Reshaping a minibinder against an Hsp90 activator homologue

A histidine sits on a helix of the target, one turn past a pair of glycines and next to a phenylalanine. The target is a Robiginitomaculum protein with an Activator of Hsp90 ATPase homologue 1/2-like C-terminal domain, and its partner is a helical, 93-residue minibinder. All structures and outcomes here are computed, not measured.

Target: MDNYTAVINTDKSPKDAFIVVSQDIGSWWSEFEGSLNKLGDEAIFSFKPNPTTWTFRVTGYEEQRYFELACVKANHPHEGLPATIREEWLGTKLIFEIEPDGDGSKITLTHKGLVPRLDCYEVCVGGWDHFFKNSLKNYLDSRRG

Starting binder: SKERAAFRKLAAEVRKARAELRKAFRRNDPREEFYAYAQFMYLFRRFRKLSGRDRRRAFALFEQAIAFLREQLRRNPDNQLLKHFLRLFRRNR

Computed backbone of the complex, before any changes:
């Protein structure tokens, strides 16, 4: 299975990294409405002014170690695009694993279900390579503690 | 015909996406840039399904946007998101 996966390292503790990954996701990735504080919480993510949204449910929540989101709804009101493209994230999962690395952390993202055969694959790889590898890393590096 | 109507719709969407792309660069917002690139990539794939005159006409519309993107990369060579999408456009010609 060739799920998208990426790794970054940070000098932030697993506690601080978990907070950034799970609670500050609107600052490094997509703005959202809702909550992501416990198993079963749901949030609606959007890239404004983009009318496309998706709903994620928290399906894994282990402080300092593990944060998992399952895509339970994809809302793609784009005319002229096939439904298959607009719905490809439905049922996929964003899996964040955090491991201690000295005084800091190693953070791994696996997007389970984002595989090369999807029509969106190369576009989404570019997005994650930017938002996860660059934006999250820079956000972590700019913080104190 | 169905093919002519599909071309007109694609051409209109390309012109709109081209305008949005230019706005995204003026605002310097990576989220808007990503959205604009994604729209362009998906439209580019639909364009490749056209044939003959319609394909050539649609291709000219995309070339204007690709030239704009190359200029933006010259101005900011560290824009990794832009590098990625320019590679995708080249591979999918």
């Amino acid at each position: 299975m060739d799920n998208y996966t990426a790794v970054i390292n940070t000098d932030k503790s697993p506690k601080d990294a978990f907070i950034v990954v799970s609670q500050d996701i609107g600052s490094w990735w997509s703005e959202f409405e809702g909550s992501l504080n416990k198993l079963g919480d749901e949030a609606i993510f959007s890239f404004k002014p983009n009318p496309t949204t998706w709903t994620f449910r928290v399906t894994g929540y282990e402080e300092q170690r593990y944060f998992e989101l399952a895509c339970v709804k994809a809302n793609h009101p784009h005319e002229g695009l096939p439904a298959t493209i607009r719905e490809e994230w439905l049922g996929t999962k964003l899996i964040f694993e955090i491991e201690p690395d000295g005084d800091g952390s190693k953070i791994t993202l696996t997007h389970k279900g984002l595989v090369p055969r999807l029509d969106c694959y190369e576009v989404c790889v570019g997005g994650w390579d930017h938002f996860f590898k660059n934006s999250l890393k820079n956000y972590l590096d700019s913080r104190r503690g | 015909s169905k093919e002519r109507a599909a071309f007109r719709k694609l051409a209109a969407e390309v012109r709109k996406a081209r305008a949005e792309l230019r706005k995204a660069f003026r605002r310097n917002d990576p989220r808007e840039e990503f959205y604009a690139y994604a729209q362009f990539m998906y439209l580019f794939r639909r364009f490749r399904k056209l044939s003959g005159r319609d394909r050539r006409r649609a291709f000219a519309l995309f070339e204007q946007a690709i030239a704009f993107l190359r200029e933006q990369l010259r101005r900011n060579p560290d824009n990794q998101l832009l590098k990625h999408f320019l590679r995708l456009f080249r591979r999918n010609r």

Each trial changes the template, the best design so far. Changed residues belong to the binder, and the residues they touch belong to the target.

What does Glu32Gly/Gln80Glu/Leu81Val/Phe85Trp do? Glu32 rests on Pro49, Gln80 grazes Asn134, Leu81 meets His130 and Phe85 meets Val123. Predicted binding holds steady. The binder shifts, with Val81 against His130 and Asn134 and Trp85 hydrogen-bonding to His130, perhaps offsetting the lost Pro49 contact.

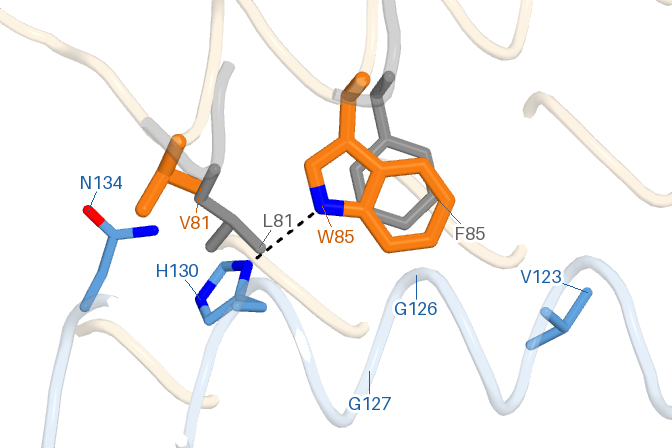
Phe85Trp and Leu81Val near the target's Val123, His130 and Asn134, with old side chains gray, new ones orange and target residues blue. The close-ups each come from a single predicted structure, whose polar contacts are dashed; the text goes by what most predictions agree on, which may be fewer bonds.

How about Phe34Asp/His84Glu? Phe34 covers Val123, Gly127 and Phe131, while His84 lies on Gly126 and hydrogen-bonds to the Glu122 backbone. The pair is predicted to diminish binding sharply, and no reliable complex emerges. Burying carboxylates against largely nonpolar surface is probably costly, though either change could be responsible.

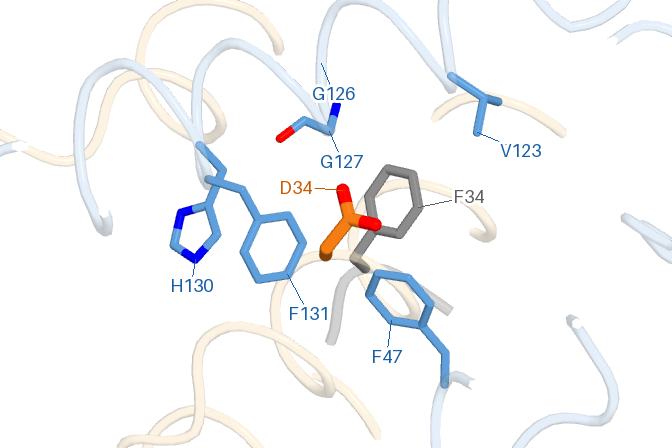
Phe34Asp with the target's Val123, Gly127 and Phe131.

Does Pro30Ala/Arg31Asn/Leu43Val/Arg45Val matter? Pro30 touches His130, and Leu43 has no lasting contact. Arg31 lies against Phe47 and Phe131 and bonds to the backbone of Gly26, Ser27 and Trp29; Arg45 bonds to that of Asp119. The variant is an equally good predicted binder. It shifts, Ala30 only brushes His130, and both arginines' contacts vanish, suggesting that they are dispensable.

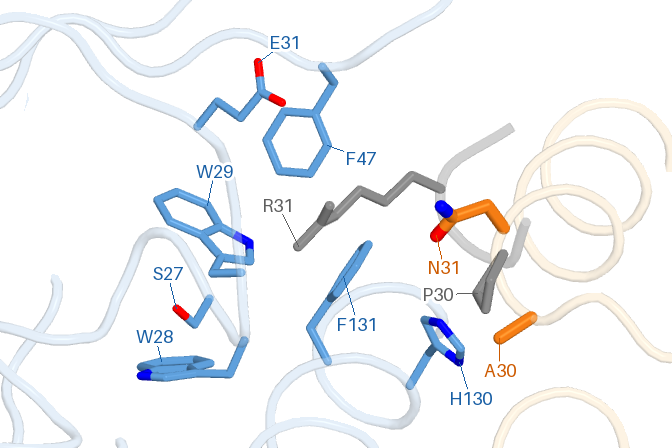
Arg31Asn and Pro30Ala with the target's Trp29, Phe47 and His130.

What follows from Ala38Arg/Tyr42Lys/Leu81Ile/Leu88Tyr? Ala38 grazes Val123, and Tyr42 lies against the target's Leu81, Ile85 and Val123. The binder's Leu81 meets His130, and Leu88 meets Glu122. This design is predicted to bind more weakly. Lys42 forms a salt bridge with Glu79, but Arg38 and Tyr88 only skim the surface, and the shifted binder's Phe34 leaves Val123. Lost nonpolar packing may outweigh the new charge pair.

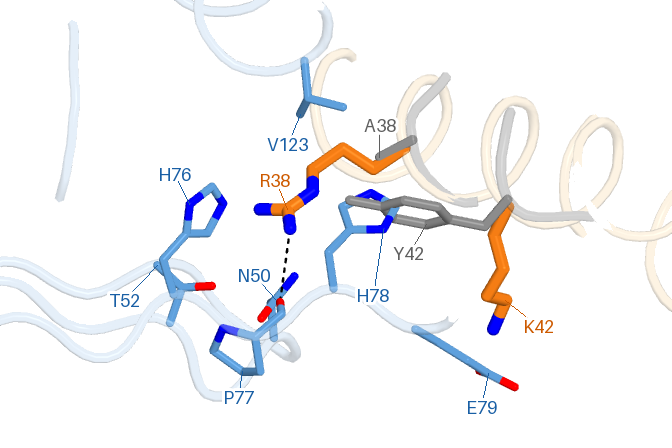
Tyr42Lys and Ala38Arg with the target's His78, Glu79 and Val123.

Where does Pro30Lys/Arg31Asn/Phe34Asp/Tyr35Gln lead? The first three positions contact the region around His130 and Phe131, and Tyr35 rests on Asn50 and His78. The result is a far poorer predicted binder, with no dependable placement. Asn31 was tolerated earlier, whereas Asp34 features in another steep drop, making it a suspect, though an unproven one.

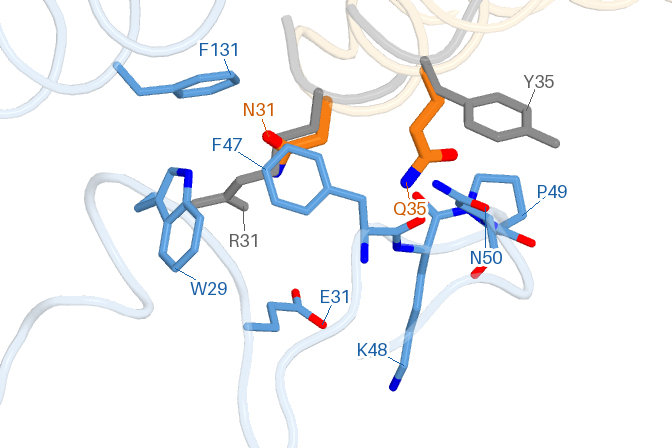
Arg31Asn and Tyr35Gln with the target's Phe47, Asn50 and Phe131.

And Glu32Asp/Gln39Met/Gln80Phe/Leu88Asn? Glu32 touches Pro49 and Leu88 touches Glu122, while Gln39 and Gln80 brush His78 and Asn134, respectively. These changes are predicted to diminish binding greatly, leaving the complex uncertain. Such modest original contacts do not explain so large a fall.

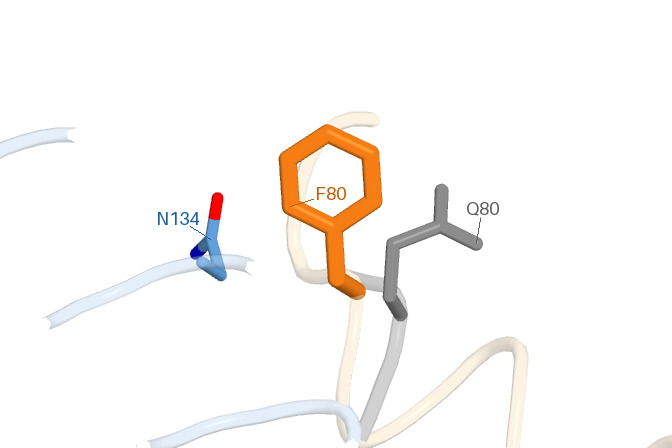
Gln80Phe with the target's Asn134.

What happens with Arg31Lys alone? Arg31 has its backbone bonds and leans on Phe47 and Phe131. Predicted binding is essentially unchanged. The binder shifts and Lys31 keeps only Phe131, again suggesting that the arginine's hydrogen bonds are optional.

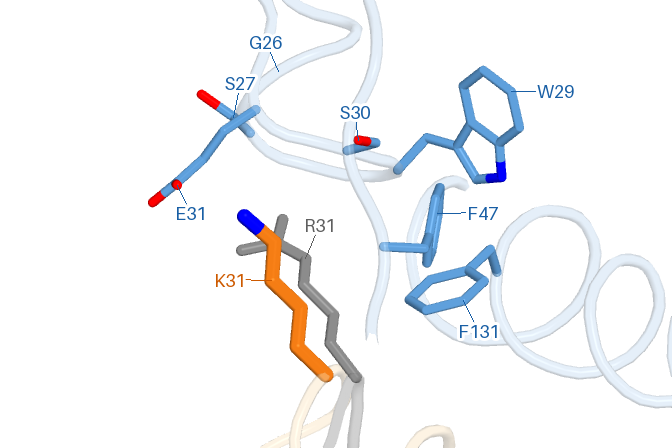
Arg31Lys with the target's Trp29, Phe47 and Phe131.

What would Pro30Phe do, where proline rests on His130? It is predicted to bind about as tightly as the template. Phe30 reaches both His130 and Phe131, but the binder moves and Phe34 loses Phe131, so one aromatic contact may simply replace another.

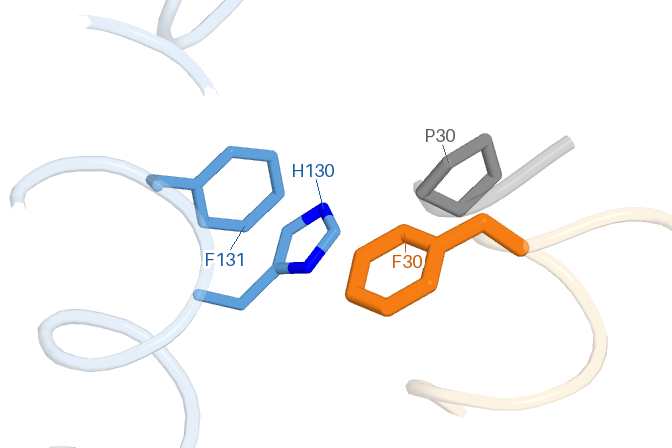
Pro30Phe with the target's His130 and Phe131.

How does Met41Val/Arg45Asn fare? Met41 lies on Val123, and Arg45 bonds to the Asp119 backbone. The pair is predicted to boost binding and becomes the template. Val41 keeps Val123, and Asn45 has no lasting partner. Elsewhere, the backbones of the binder's Pro30 and Asp78 gain hydrogen bonds to His130 and Asn134, respectively. Shorter side chains may let the binder settle better, but neither change is tested alone.

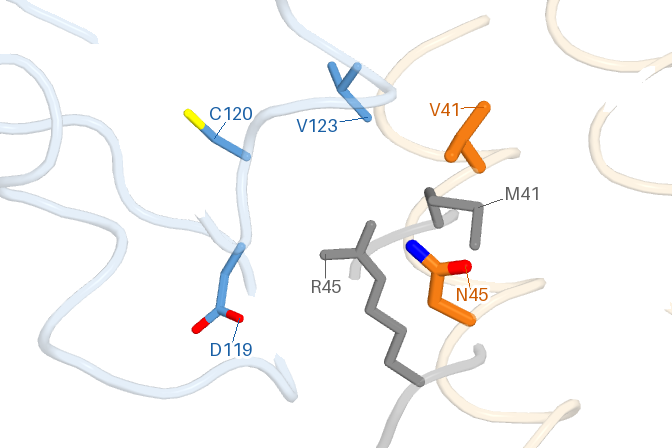
Met41Val and Arg45Asn with the target's Asp119 and Val123.

What of Gln80Ser, with Gln80 now lying against Asp129 and His130? It makes a poorer predicted binder. Ser80 keeps Asp129 and hydrogen-bonds to Asn134 and the His130 backbone, yet the binder's Tyr42 loses Ile85 and His84 loses Val125. The new bonds apparently do not repay the lost packing.

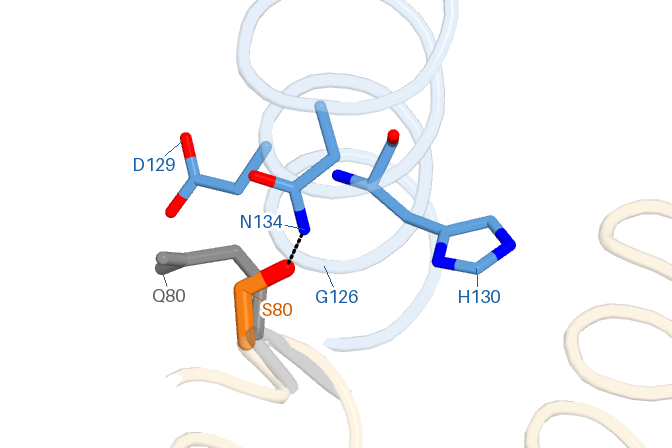
Gln80Ser with the target's Asp129, His130 and Asn134.

What comes of Arg31Asp/Ala38Tyr/Gln39Arg/Tyr42Arg? Arg31 touches Phe131 and the Gly26 and Trp29 backbone. Ala38 and Gln39 brush His78, and Tyr42 covers the target's His78, Leu81, Ile85 and Val123. The variant is predicted to bind far more weakly and has no trustworthy position. Crowding near His78 is plausible, as is repulsion between Asp31 and the target's Glu31.

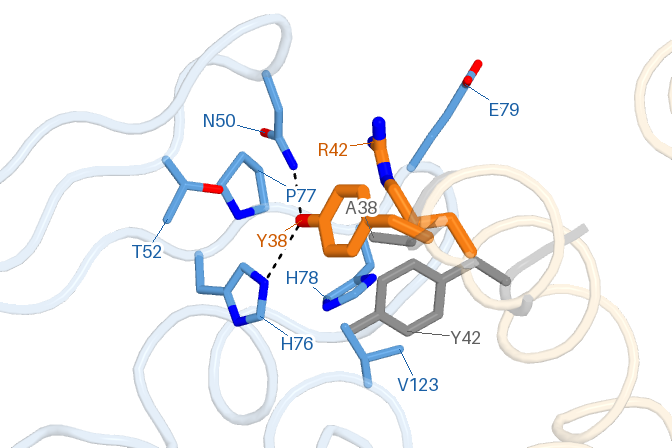
Tyr42Arg and Ala38Tyr with the target's His78, Glu79 and Val123.

Now what about Arg18Ser/Arg31Lys/Asn45Arg/Gln80Glu? Arg18 and Asn45 lack stable contacts, Arg31 still meets Phe131 and the target's backbone, and Gln80 meets Asp129 and His130. This is a better predicted binder, and all four changes carry forward. Lys31 forms a salt bridge with the target's Glu31, and the restored Arg45 reaches the target's Leu81 and the Asp119 backbone. Glu80 lies against Lys133 and Asn134, with the lysine perhaps easing its closeness to negative Asp129. No single change can claim the gain.

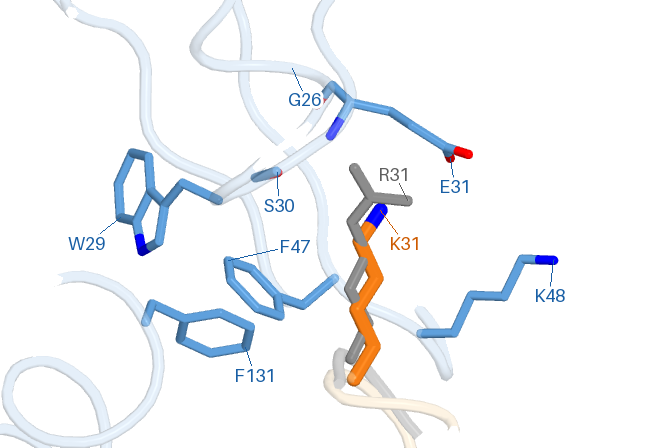
Arg31Lys with the target's Glu31, Phe47 and Phe131.

What does His84Leu bring? His84 now lies across Val125, Gly126 and Asp129, hydrogen-bonding to the aspartate. This one change is predicted to diminish binding severely. Leu84 only grazes Gly126 and Asp129, and the binder's Asp78 loses its bond to Asn134. A flat ring with a hydrogen-bond donor seems to suit this spot in a way that branched, nonpolar leucine cannot.

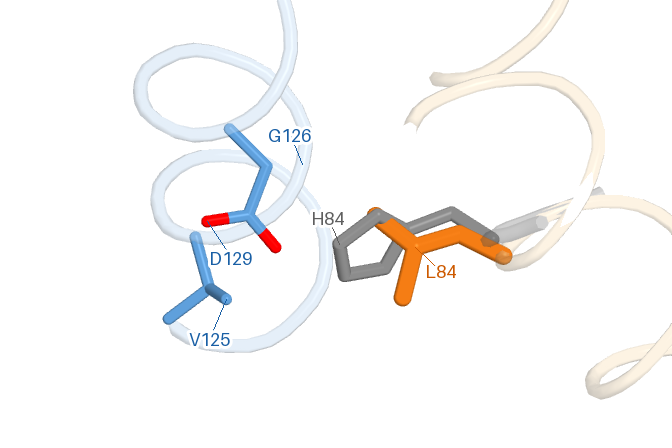
His84Leu with the target's Val125, Gly126 and Asp129.

How does the template take Lys31Pro/Phe34Lys/Val41Leu/Glu80Arg? Lys31 pairs with the target's Glu31, Phe34 covers Phe47, Val123, Gly127 and Phe131, Val41 meets Glu122 and Val123, and Glu80 adjoins Lys133. The design is a much poorer predicted binder, without a credible docking. A charge again replaces Phe34, though proline could also disturb the helix and Arg80 could repel Lys133.

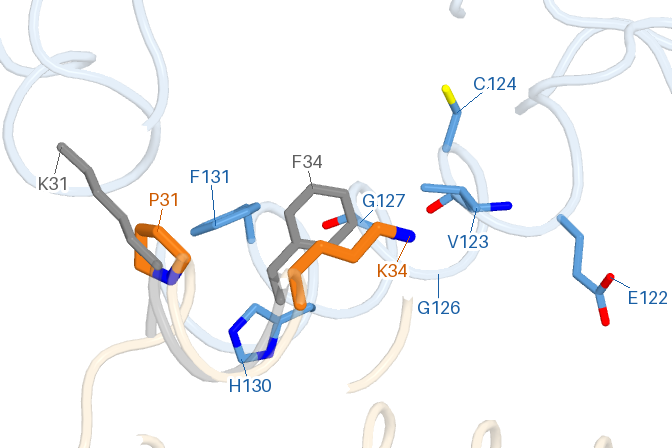
Phe34Lys and Lys31Pro with the target's Val123, Gly127 and Phe131.

What about Tyr42Ala, where tyrosine touches the target's His78, Leu81 and Val123? The variant is predicted to bind more tightly and takes over as template. Ala42 nestles against the target's Gly80 and Leu81, while the binder's Phe34 gains His78, Tyr35 regains Asn50 and Lys31 reaches Phe47. Removing the ring probably lets the helix sit closer to this loop, consistent with the poorer predictions for variants carrying long lysine or arginine here.

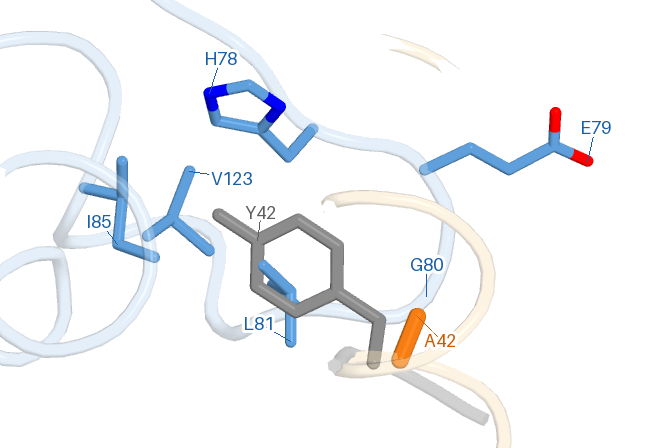
Tyr42Ala with the target's His78, Gly80 and Leu81.

Does Lys16Arg, at a position without lasting target contact, register? Predicted binding stays level. Arg16 also stays clear of the target. The salt bridge from the binder's Lys31 disappears, hinting that it contributes little.

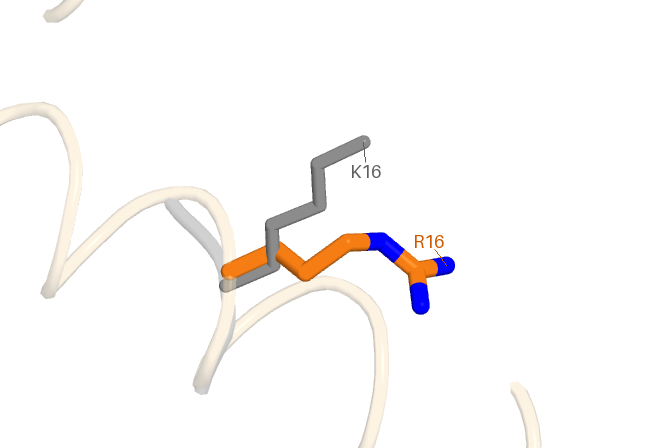
Lys16Arg, with no target residue near enough to draw.

What results from Phe34Asn/Tyr35Val? Phe34 spans His78, Val123, Gly127 and Phe131, and Tyr35 rests on Asn50. The pair is predicted to diminish binding. Val35 touches Pro49 and Asn50, but Asn34 retains only Phe131. Uncovering the nonpolar patch is the likelier cause, although the two changes are not separated.

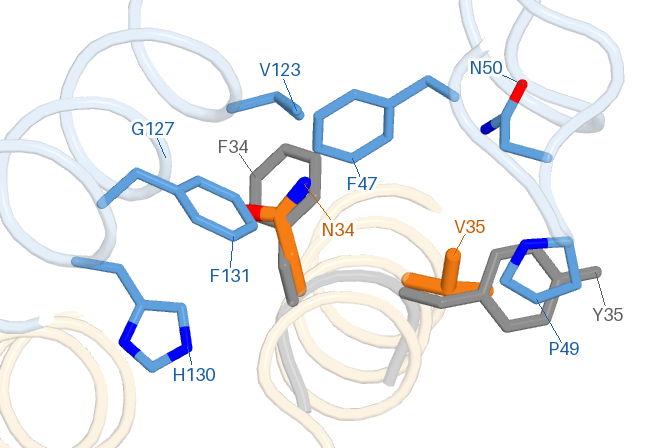
Phe34Asn and Tyr35Val with the target's Asn50, Val123 and Phe131.

How does Leu81Tyr play out, where the binder's leucine lies against His130? It is predicted to bind much more weakly. Tyr81 still touches His130, but the binder's Asp78 loses its bond to Asn134 and the Lys31 salt bridge breaks. Since smaller valine was tolerated in an earlier combination, the ring may be too bulky, though the contacts hardly explain the size of the drop.

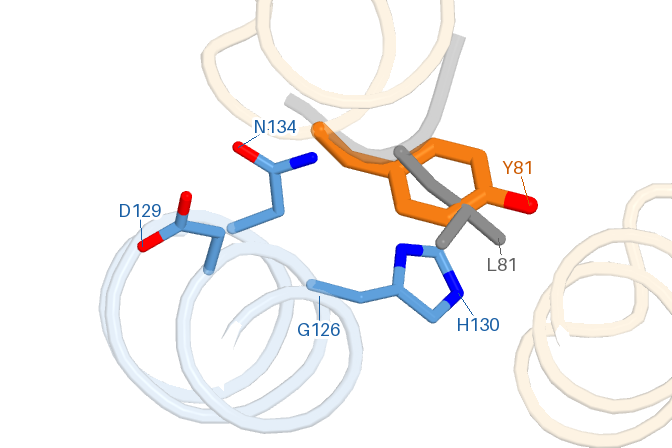
Leu81Tyr with the target's Asp129, His130 and Asn134.

The best design overall is the template from the Tyr42Ala trial, a far better predicted binder than the start, with a confidently modelled interface. It carries Arg18Ser/Arg31Lys/Met41Val/Tyr42Ala/Gln80Glu, with position 45 back to arginine.

Final binder: SKERAAFRKLAAEVRKASAELRKAFRRNDPKEEFYAYAQFVALFRRFRKLSGRDRRRAFALFEQAIAFLREQLRRNPDNELLKHFLRLFRRNR

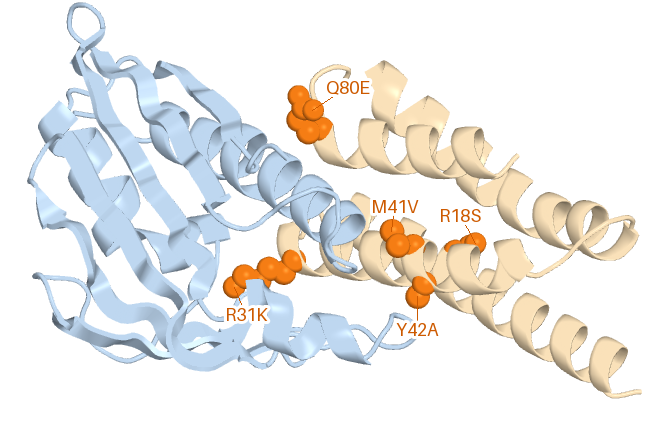
The final complex, with the target pale blue, the binder pale orange and side chains that differ from the start as orange spheres.

So what does this target want? The predictions favor a binder whose second and fourth helices cover the target's stretch from Glu122 to Asn134. They favor phenylalanine at binder position 34 over Val123, Gly127 and Phe131, histidine at 84 bonding to Asp129, and a modest aliphatic side chain at 81 against His130. Alanine suits 42, facing the target's Gly80 and Leu81. Val41, Lys31 and Glu80 are supported only as parts of combinations, while positions 30, 31 and 45 tolerate variety.

The predictions argue against leucine at 84, tyrosine at 81 and serine at 80 and, less directly, against polar or charged residues at 34 and bulk at 38 or 42. Close fit appears to matter more here than an extra hydrogen bond or salt bridge.